Interviewer: What surface of the target does the binder cover?

Designer: A mostly helical patch on a TIGR03792 family protein from Actinomycetota, with exposed hydrophobic side chains and some charged ones. The binder is a nanobody, numbered sequentially along its chain. All the structures and outcomes come from computation, with no assay behind them.

Interviewer: The target sequence is: MNYSYVNGERRPVEVLIFQMDPAVVDEFITIDHEVWTLGEALMSSLSRIPFLSKEVWLDDSKPGEVTLVFVWDTQEEWDAVGETAFQQELQALFDSRFPHPIQLVRALHEESQMGIHRVTRFERID

The starting binder is: QVQLQESGGGLVQAGGSLRLSCAASGSDGPPLWMGWYRQAPGKQREFVAISIDDYGIYAGSVKGRFTISRDNAKNTVYLQMNSLEPEDTAVYYCNVIHDDEQYWGQGTQVTVSA

Predicted complex (target, then binder):
Amino acid sequence: MNYSYVNGERRPVEVLIFQMDPAVVDEFITIDHEVWTLGEALMSSLSRIPFLSKEVWLDDSKPGEVTLVFVWDTQEEWDAVGETAFQQELQALFDSRFPHPIQLVRALHEESQMGIHRVTRFERID
Amino acid sequence: QVQLQESGGGLVQAGGSLRLSCAASGSDGPPLWMGWYRQAPGKQREFVAISIDDYGIYAGSVKGRFTISRDNAKNTVYLQMNSLEPEDTAVYYCNVIHDDEQYWGQGTQVTVSA
Repeated sequence: MNYSYVNGERRPVEVLIFQMDPAVVDEFITIDHEVWTLGEALMSSLSRIPFLSKEVWLDDSKPGEVTLVFVWDTQEEWDAVGETAFQQELQALFDSRFPHPIQLVRALHEESQMGIHRVTRFERID
Repeated sequence: QVQLQESGGGLVQAGGSLRLSCAASGSDGPPLWMGWYRQAPGKQREFVAISIDDYGIYAGSVKGRFTISRDNAKNTVYLQMNSLEPEDTAVYYCNVIHDDEQYWGQGTQVTVSA
């Protein structure tokens, strides 16, 4: 039985909640992974993904609602992702491959050393 | 598992052209993302161009001069480099993502003389 406990971190967290047609949720998950997740990993050019983790959450009581949760390594790495022409290319690519309406319902994020961040993590790592 | 072999590097005069190739072996089909990075002496490795299907994304410094293309039947990506400048001198590395894993080639030297 193996566990990991980390305490005293400041990892920026980003939570994005989208609404879309329930019929296209599985397509969204696929295209988001292929374009955004993997494309952002490639953008670092330094051979690592700029976030520590990315998760996609669904709520059975809210059909068509999709939650993305990112834990970023540092604010500097997150800021670097958002300011590149590469990010604009990824958006254009995503729009072309996922031509369905999406509404951003809510965003929770760290901004300028203010906001939501992860301080501890206790994890079973069997 | 996936192995990458770059070719096509060499010495060229400024204003010249080169075409790099990278063949991927050991994959069940064409990798999803394929592309090129480069590293000049004393500098960090930097993004040059990458592709997914028929869509290519380029670094600003090479846009309009370099063209990425793929031959999925051969699991091969190409980089056509035109109007080469001395600043393009670097080791060029092939990079792919296949089955959510990232792979790198050993690199091919491109040297552009003034």

Each round alters the parent sequence, the best binder so far. Consider L32V+Y55W+I57V. Does it raise, lower or preserve predicted binding?

Designer: Leu32 in CDR1 touches target Glu34. In CDR2, Tyr55 hydrogen-bonds to target Glu89 and meets Leu93, while Ile57 lies against target Phe86 and Glu89. Predicted binding falls. The binder shifts, Trp55 lacks those hydrogen bonds, and binder Trp33 leaves target Leu90 and Leu93. No single substitution can be blamed.

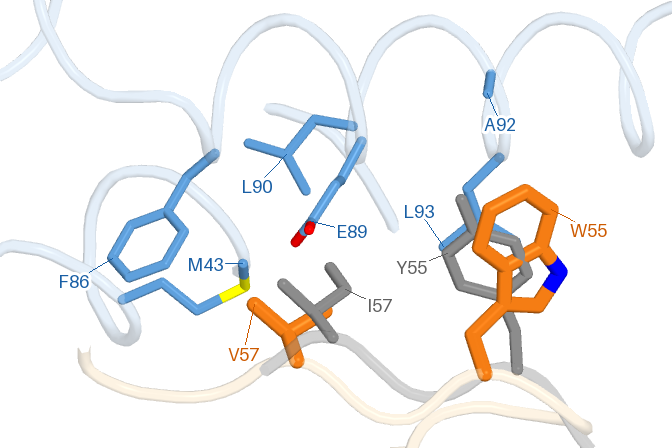
Y55W and I57V near target Phe86, Glu89 and Leu93, with old side chains gray, new ones orange and target residues blue. Dashes in these pictures mark polar contacts in a single prediction; a bond that most other predictions lack is treated as absent in the text.

Interviewer: Does L32Y, at that same contact with target Glu34, give better predicted affinity than the parent sequence?

Designer: No, poorer. Tyr32 still touches Glu34, but binder Trp33 loses target Leu90 and Leu93, and binder Ile50 loses target Leu42. The larger ring may disturb nearby packing.

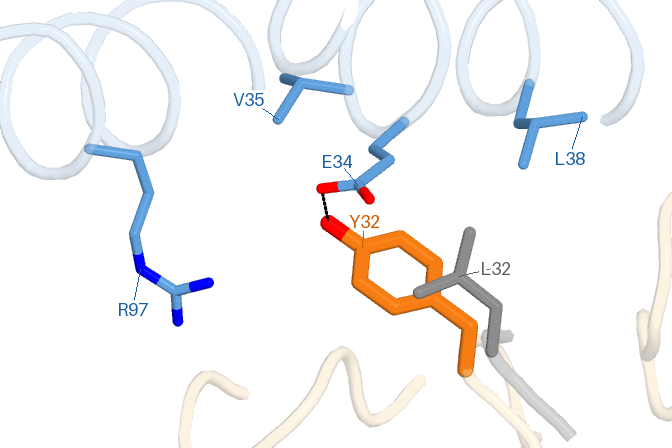
L32Y near target Glu34 and Val35.

Interviewer: Does L32I+D53S+D100Q retain less predicted affinity?

Designer: Besides changing Leu32, it replaces CDR2's Asp53, salt-bridged to target Arg97, and CDR3's Asp100, hydrogen-bonded to target His33. Yes, far less is predicted. No reliable binding arrangement emerges, so contacts can't explain the drop.

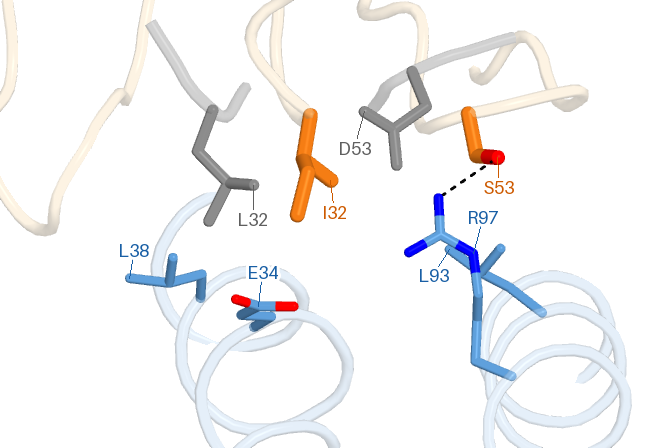
L32I and D53S near target Glu34 and Arg97.

Interviewer: Is predicted binding preserved with I52W+I97H+D100N?

Designer: Ile52 in CDR2 touches target Leu93, Ile97 in CDR3 covers target Leu38 and Leu42, and Asp100 bonds to target His33. No, predicted binding is reduced. Trp52 adds target Glu34 and Val35 and Asn100 keeps the hydrogen bond, but His97 loses Leu42. A polar ring may suit those leucines poorly, though it isn't tested alone.

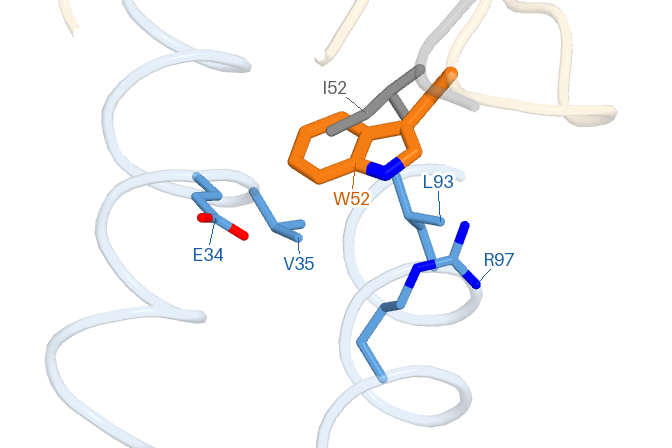
I52W near target Glu34, Val35 and Leu93.

Interviewer: Consider I57F, where isoleucine meets target Phe86 and Glu89. Which way does predicted binding go?

Designer: It rises. Phe57 keeps both contacts and reaches target Met43 and Leu90. The broader ring probably fills this hydrophobic area better, outweighing some packing lost by binder Trp33 and Ile50. I57F joins the parent sequence.

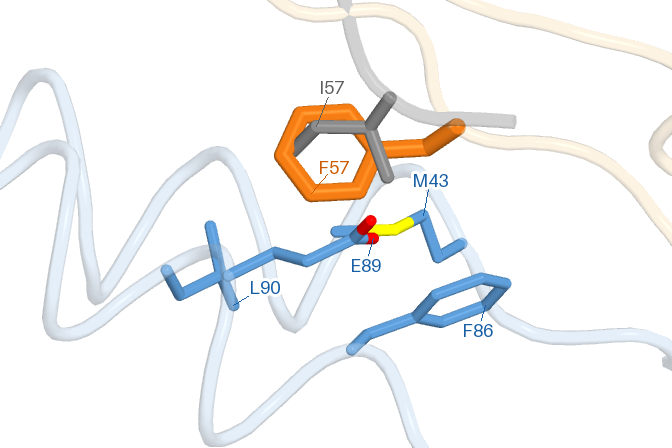
I57F near target Met43, Phe86, Glu89 and Leu90.

Interviewer: Does L32Y+Y55F+Y58M give better predicted affinity?

Designer: Leu32 touches target Glu34, Tyr55 now rests on target Ala92 and Leu93, and Tyr58 in CDR2 grazes target Phe86. No, the prediction is poorer. Tyr32 gains a hydrogen bond to Glu34, Phe55 keeps its packing and Met58 has no lasting contact. L32Y is a suspect, having already hurt alone.

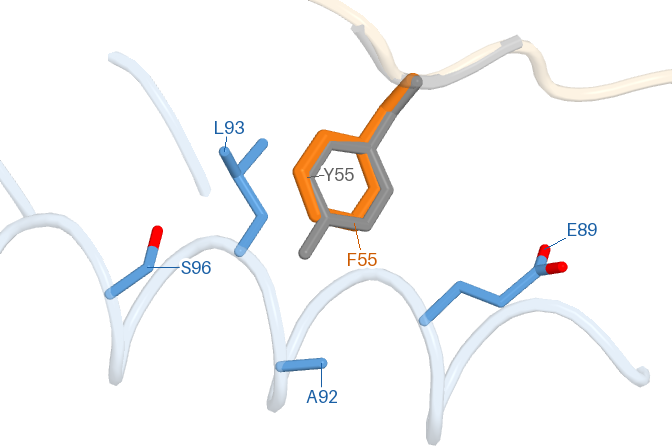
Y55F near target Ala92 and Leu93.

Interviewer: Does Y58H, replacing that light contact with target Phe86, retain less predicted affinity?

Designer: No, about the same. His58 also just brushes Phe86, suggesting this position contributes little. The parent sequence stays.

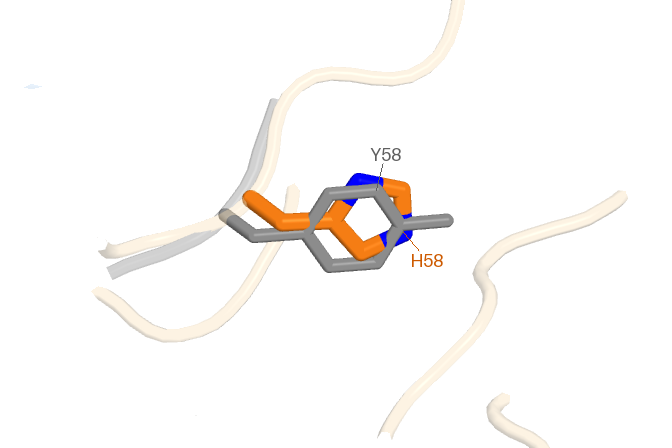
Y58H, with no target residue close enough to be drawn.

Interviewer: Is predicted binding preserved with I50F+I52L+F57Y?

Designer: In CDR2, Ile50 touches target Leu42, Ile52 touches target Leu93, and Phe57 spans target Met43, Phe86, Glu89 and Leu90. No, predicted binding drops sharply. Phe50 adds Met43 and Leu52 keeps Leu93, but Tyr57 loses Glu89 and Leu90. Two enlarged side chains may crowd each other around Met43, or the hydroxyl may fit badly.

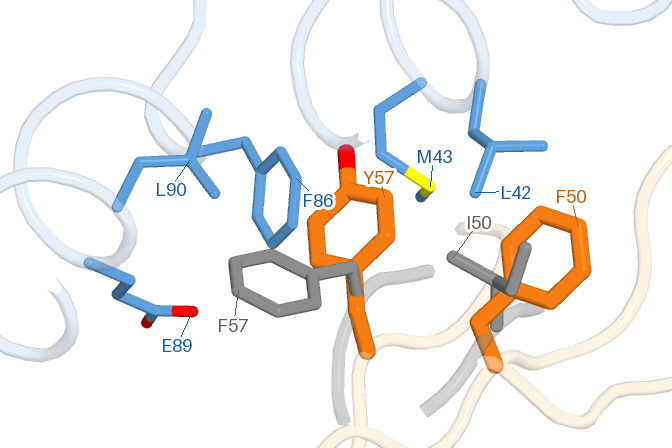
F57Y and I50F near target Leu42, Met43 and Phe86.

Interviewer: Consider I50T, at the contact with target Leu42. Does it raise, lower or preserve predicted binding?

Designer: It raises it. Thr50 touches target Met43 instead, and the binder's framework Gln44 gains a hydrogen bond to target Ser47. Perhaps the smaller side chain lets the surfaces settle together. I50T is carried forward.

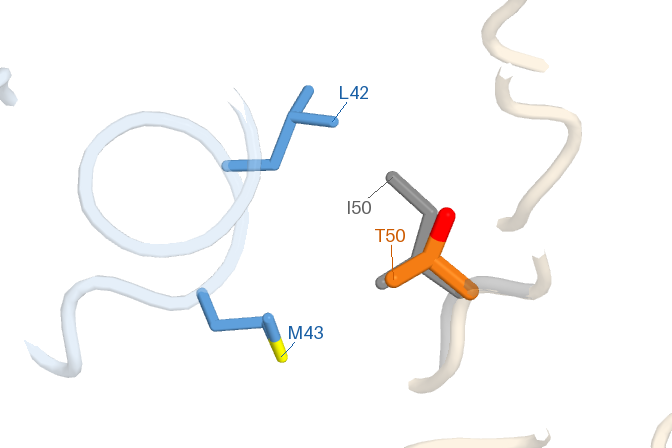
I50T near target Leu42 and Met43.

Interviewer: Does Y55F alone, where tyrosine rests on target Ala92 and Leu93, improve predicted affinity?

Designer: No, it's about equal. Phe55 keeps both contacts, and binder Trp33 regains Leu93. The hydroxyl seems dispensable here. The parent sequence keeps Tyr55.

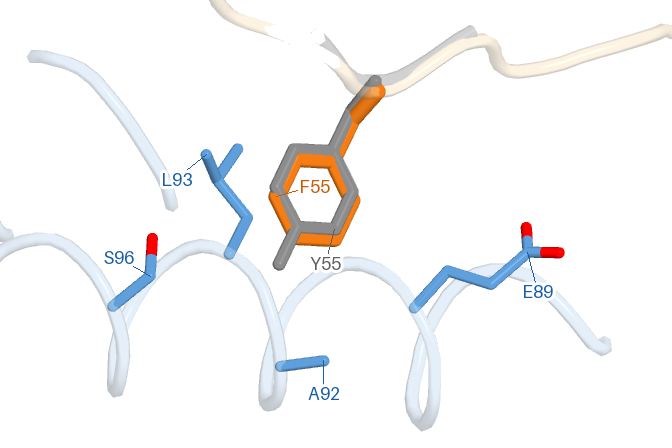
Y55F near target Ala92 and Leu93.

Interviewer: Does W33R+Y58M+N95K retain less predicted affinity?

Designer: Trp33 in CDR1 hydrogen-bonds to the backbone of target Glu34 and lies against Leu38, Gly39, Leu42 and Met43. Tyr58 grazes target Phe86, and CDR3's Asn95 grazes target Leu42. Yes, much less is predicted, and the model finds no dependable complex. Placing two positive charges by a hydrophobic patch, while removing its tryptophan cover, is a plausible cause.

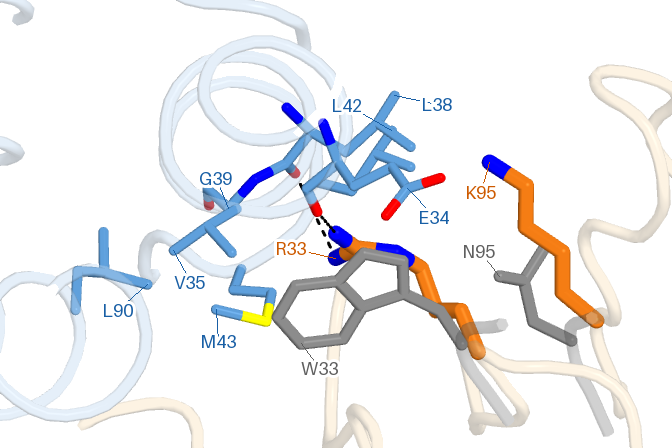
W33R and N95K near target Leu38, Leu42 and Met43.

Interviewer: Is predicted binding preserved with F57N, where the ring spans target Met43, Phe86, Glu89 and Leu90?

Designer: No, it's greatly reduced. Asn57 keeps only Met43 and Phe86, and the binder's contacts with target Ser47 and Ala92 weaken too. A small polar amide probably cannot replace the ring's hydrophobic surface.

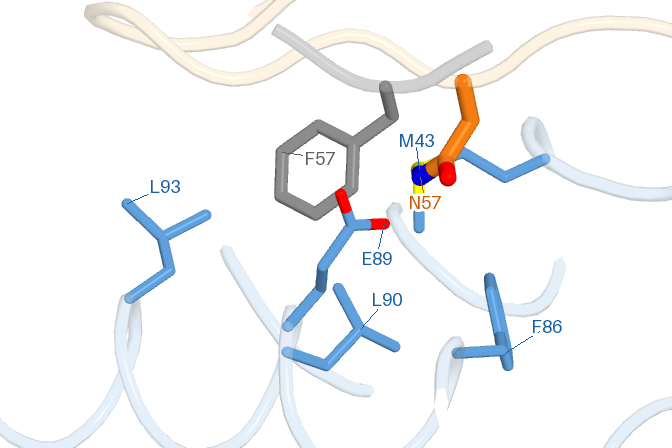
F57N near target Met43, Phe86, Glu89 and Leu90.

Interviewer: Consider Y55R+F57M+Y58K. What happens to predicted binding?

Designer: Tyr55 rests on target Ala92 and Leu93, Phe57 covers the area around target Met43 and Phe86, and Tyr58 skims Phe86. Predicted binding falls. Arg55 forms a salt bridge with target Glu89, but Lys58 makes no stable contact, and neither Met57 nor binder Thr50 touches Met43. The lost packing may outweigh the new charge pair.

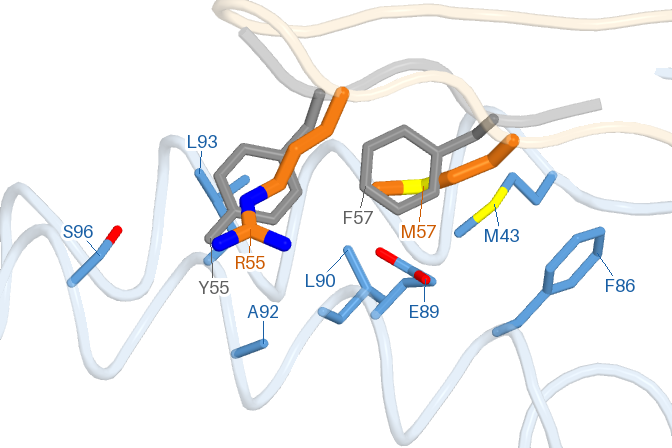
F57M and Y55R near target Met43, Glu89 and Leu93.

Interviewer: Does W33Y+G56R+Y58W give better predicted affinity?

Designer: Trp33 lies along the target helix from Glu34 to Met43, while CDR2's Gly56 and Tyr58 skim target Glu89 and Phe86, respectively. No, predicted affinity is poorer. Tyr33 adds hydrogen bonds to the target backbone at Val35 and Gly39 but loses Met43, and the other two remain marginal. Tryptophan's larger surface may matter more than those bonds, though the substitutions aren't separated.

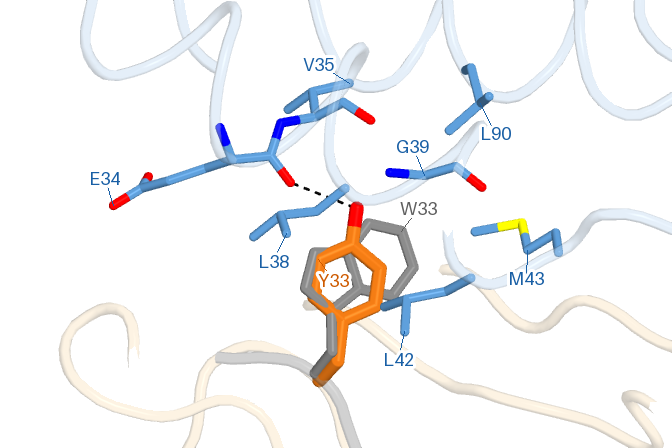
W33Y near target Glu34, Val35, Gly39 and Met43.

Interviewer: Does L32T+I52T+F57W retain less predicted affinity?

Designer: Leu32 touches target Glu34, Ile52 touches target Leu93, and Phe57's contacts include target Phe86. Yes, far less is predicted. Thr32 loses steady contact, Thr52 trades its packing for a hydrogen bond to target Arg97, and Trp57 gains Leu93 but loses Phe86. Each gives up some packing, so all could contribute.

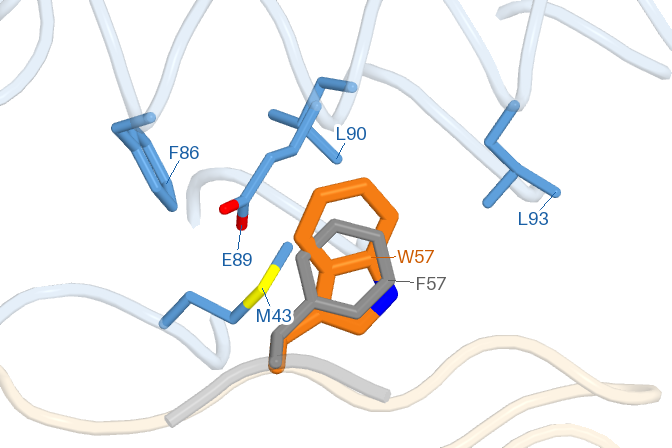
F57W near target Met43, Phe86 and Leu93.

Interviewer: Is predicted binding preserved with I52F, at the contact with target Leu93?

Designer: Yes, essentially preserved. Phe52 keeps Leu93 and adds target Glu34 and Val35. There seems to be room for a ring, but the extra contacts bring no clear gain, and Ile52 stays.

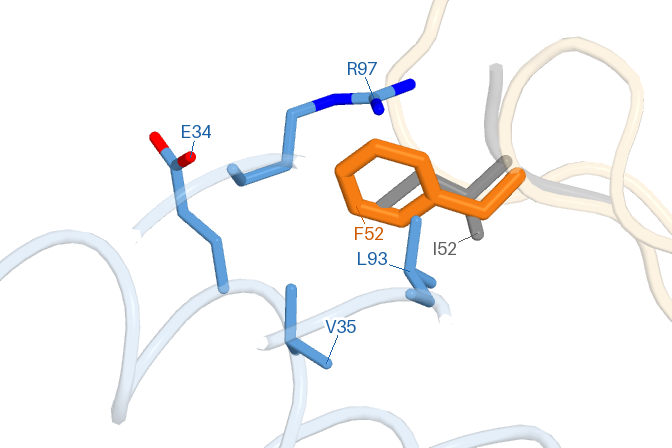
I52F near target Glu34, Val35 and Leu93.

Interviewer: Consider D53F, replacing the salt bridge to target Arg97. Does it raise, lower or preserve predicted binding?

Designer: It preserves it. Phe53 lies against target Leu93 and Arg97, and binder Lys63 pairs with target Glu89, while binder Ile52 and Tyr55 lose some packing. These changes may cancel out. Asp53 stays.

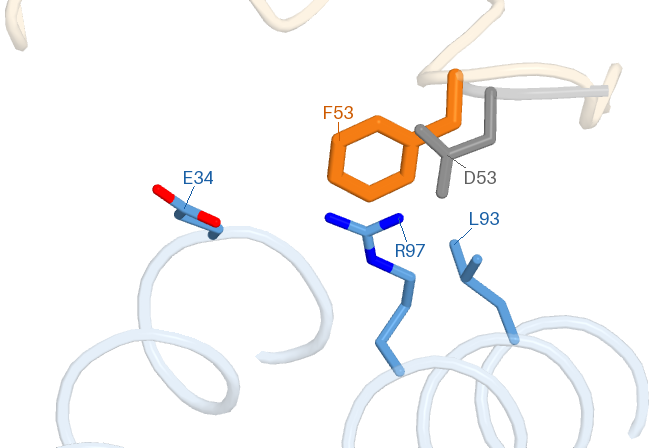
D53F near target Leu93 and Arg97.

Interviewer: Does I52M+Y55F+Y58S give better predicted affinity?

Designer: Ile52 touches target Leu93, Tyr55 touches target Ala92 and Leu93, and Tyr58 grazes target Phe86. Yes, the prediction is better. Met52 extends to target Glu34, Val35 and Arg97, Phe55 adds target Ser96, and binder Trp33 regains Leu93. Ser58 remains peripheral. Flexible methionine may fit well between the helices, but only Y55F is tested alone, with little effect, so the gain belongs to the combination. All three are kept.

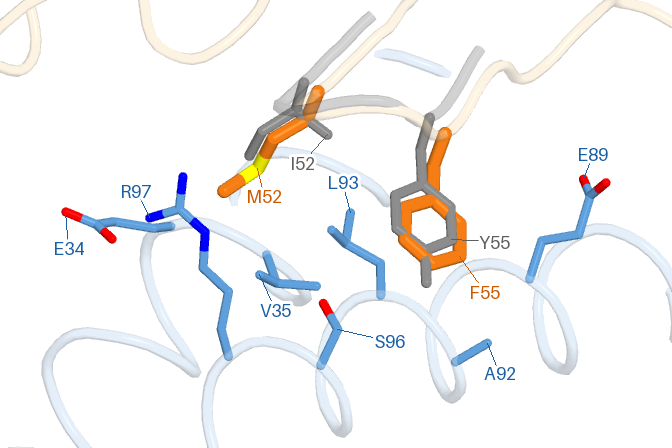
Y55F and I52M near target Glu34, Val35, Leu93 and Ser96.

Interviewer: Which design is best overall?

Designer: That one, carrying I50T+I52M+Y55F+I57F+Y58S. Its predicted binding is far better than the starting binder's, and its interface is modelled with confidence.

Its sequence is: QVQLQESGGGLVQAGGSLRLSCAASGSDGPPLWMGWYRQAPGKQREFVATSMDDFGFSAGSVKGRFTISRDNAKNTVYLQMNSLEPEDTAVYYCNVIHDDEQYWGQGTQVTVSA

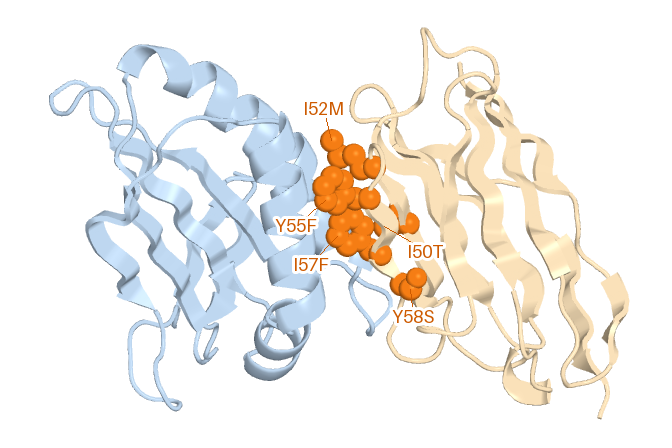
The final complex, with the target pale blue, the binder pale orange and side chains that differ from the start as orange spheres.

Interviewer: What does this target want from a binder?

Designer: The predictions favor hydrophobic cover across both helical stretches. Binder position 57 has the clearest preference, for phenylalanine against target Met43, Phe86 and Leu90. Trp33 covers target Leu38 through Met43 and bonds to the Glu34 backbone, although it is never replaced alone. Position 50 favors the smaller threonine, and 32 favors leucine over tyrosine.

Around target Leu93, the favored design has methionine at binder position 52 and phenylalanine at 55. Position 53 accepts aspartate or phenylalanine, and 58 appears tolerant. It also keeps binder Ile97 on target Leu42 and binder Asp100 bonded to target His33.

The predictions argue against a small polar residue at 57 and, less directly, against charges at 33 and 95 or bulk at 50. Avoid giving up packing for a new hydrogen bond or salt bridge, since variants making that trade repeatedly have weaker predicted binding.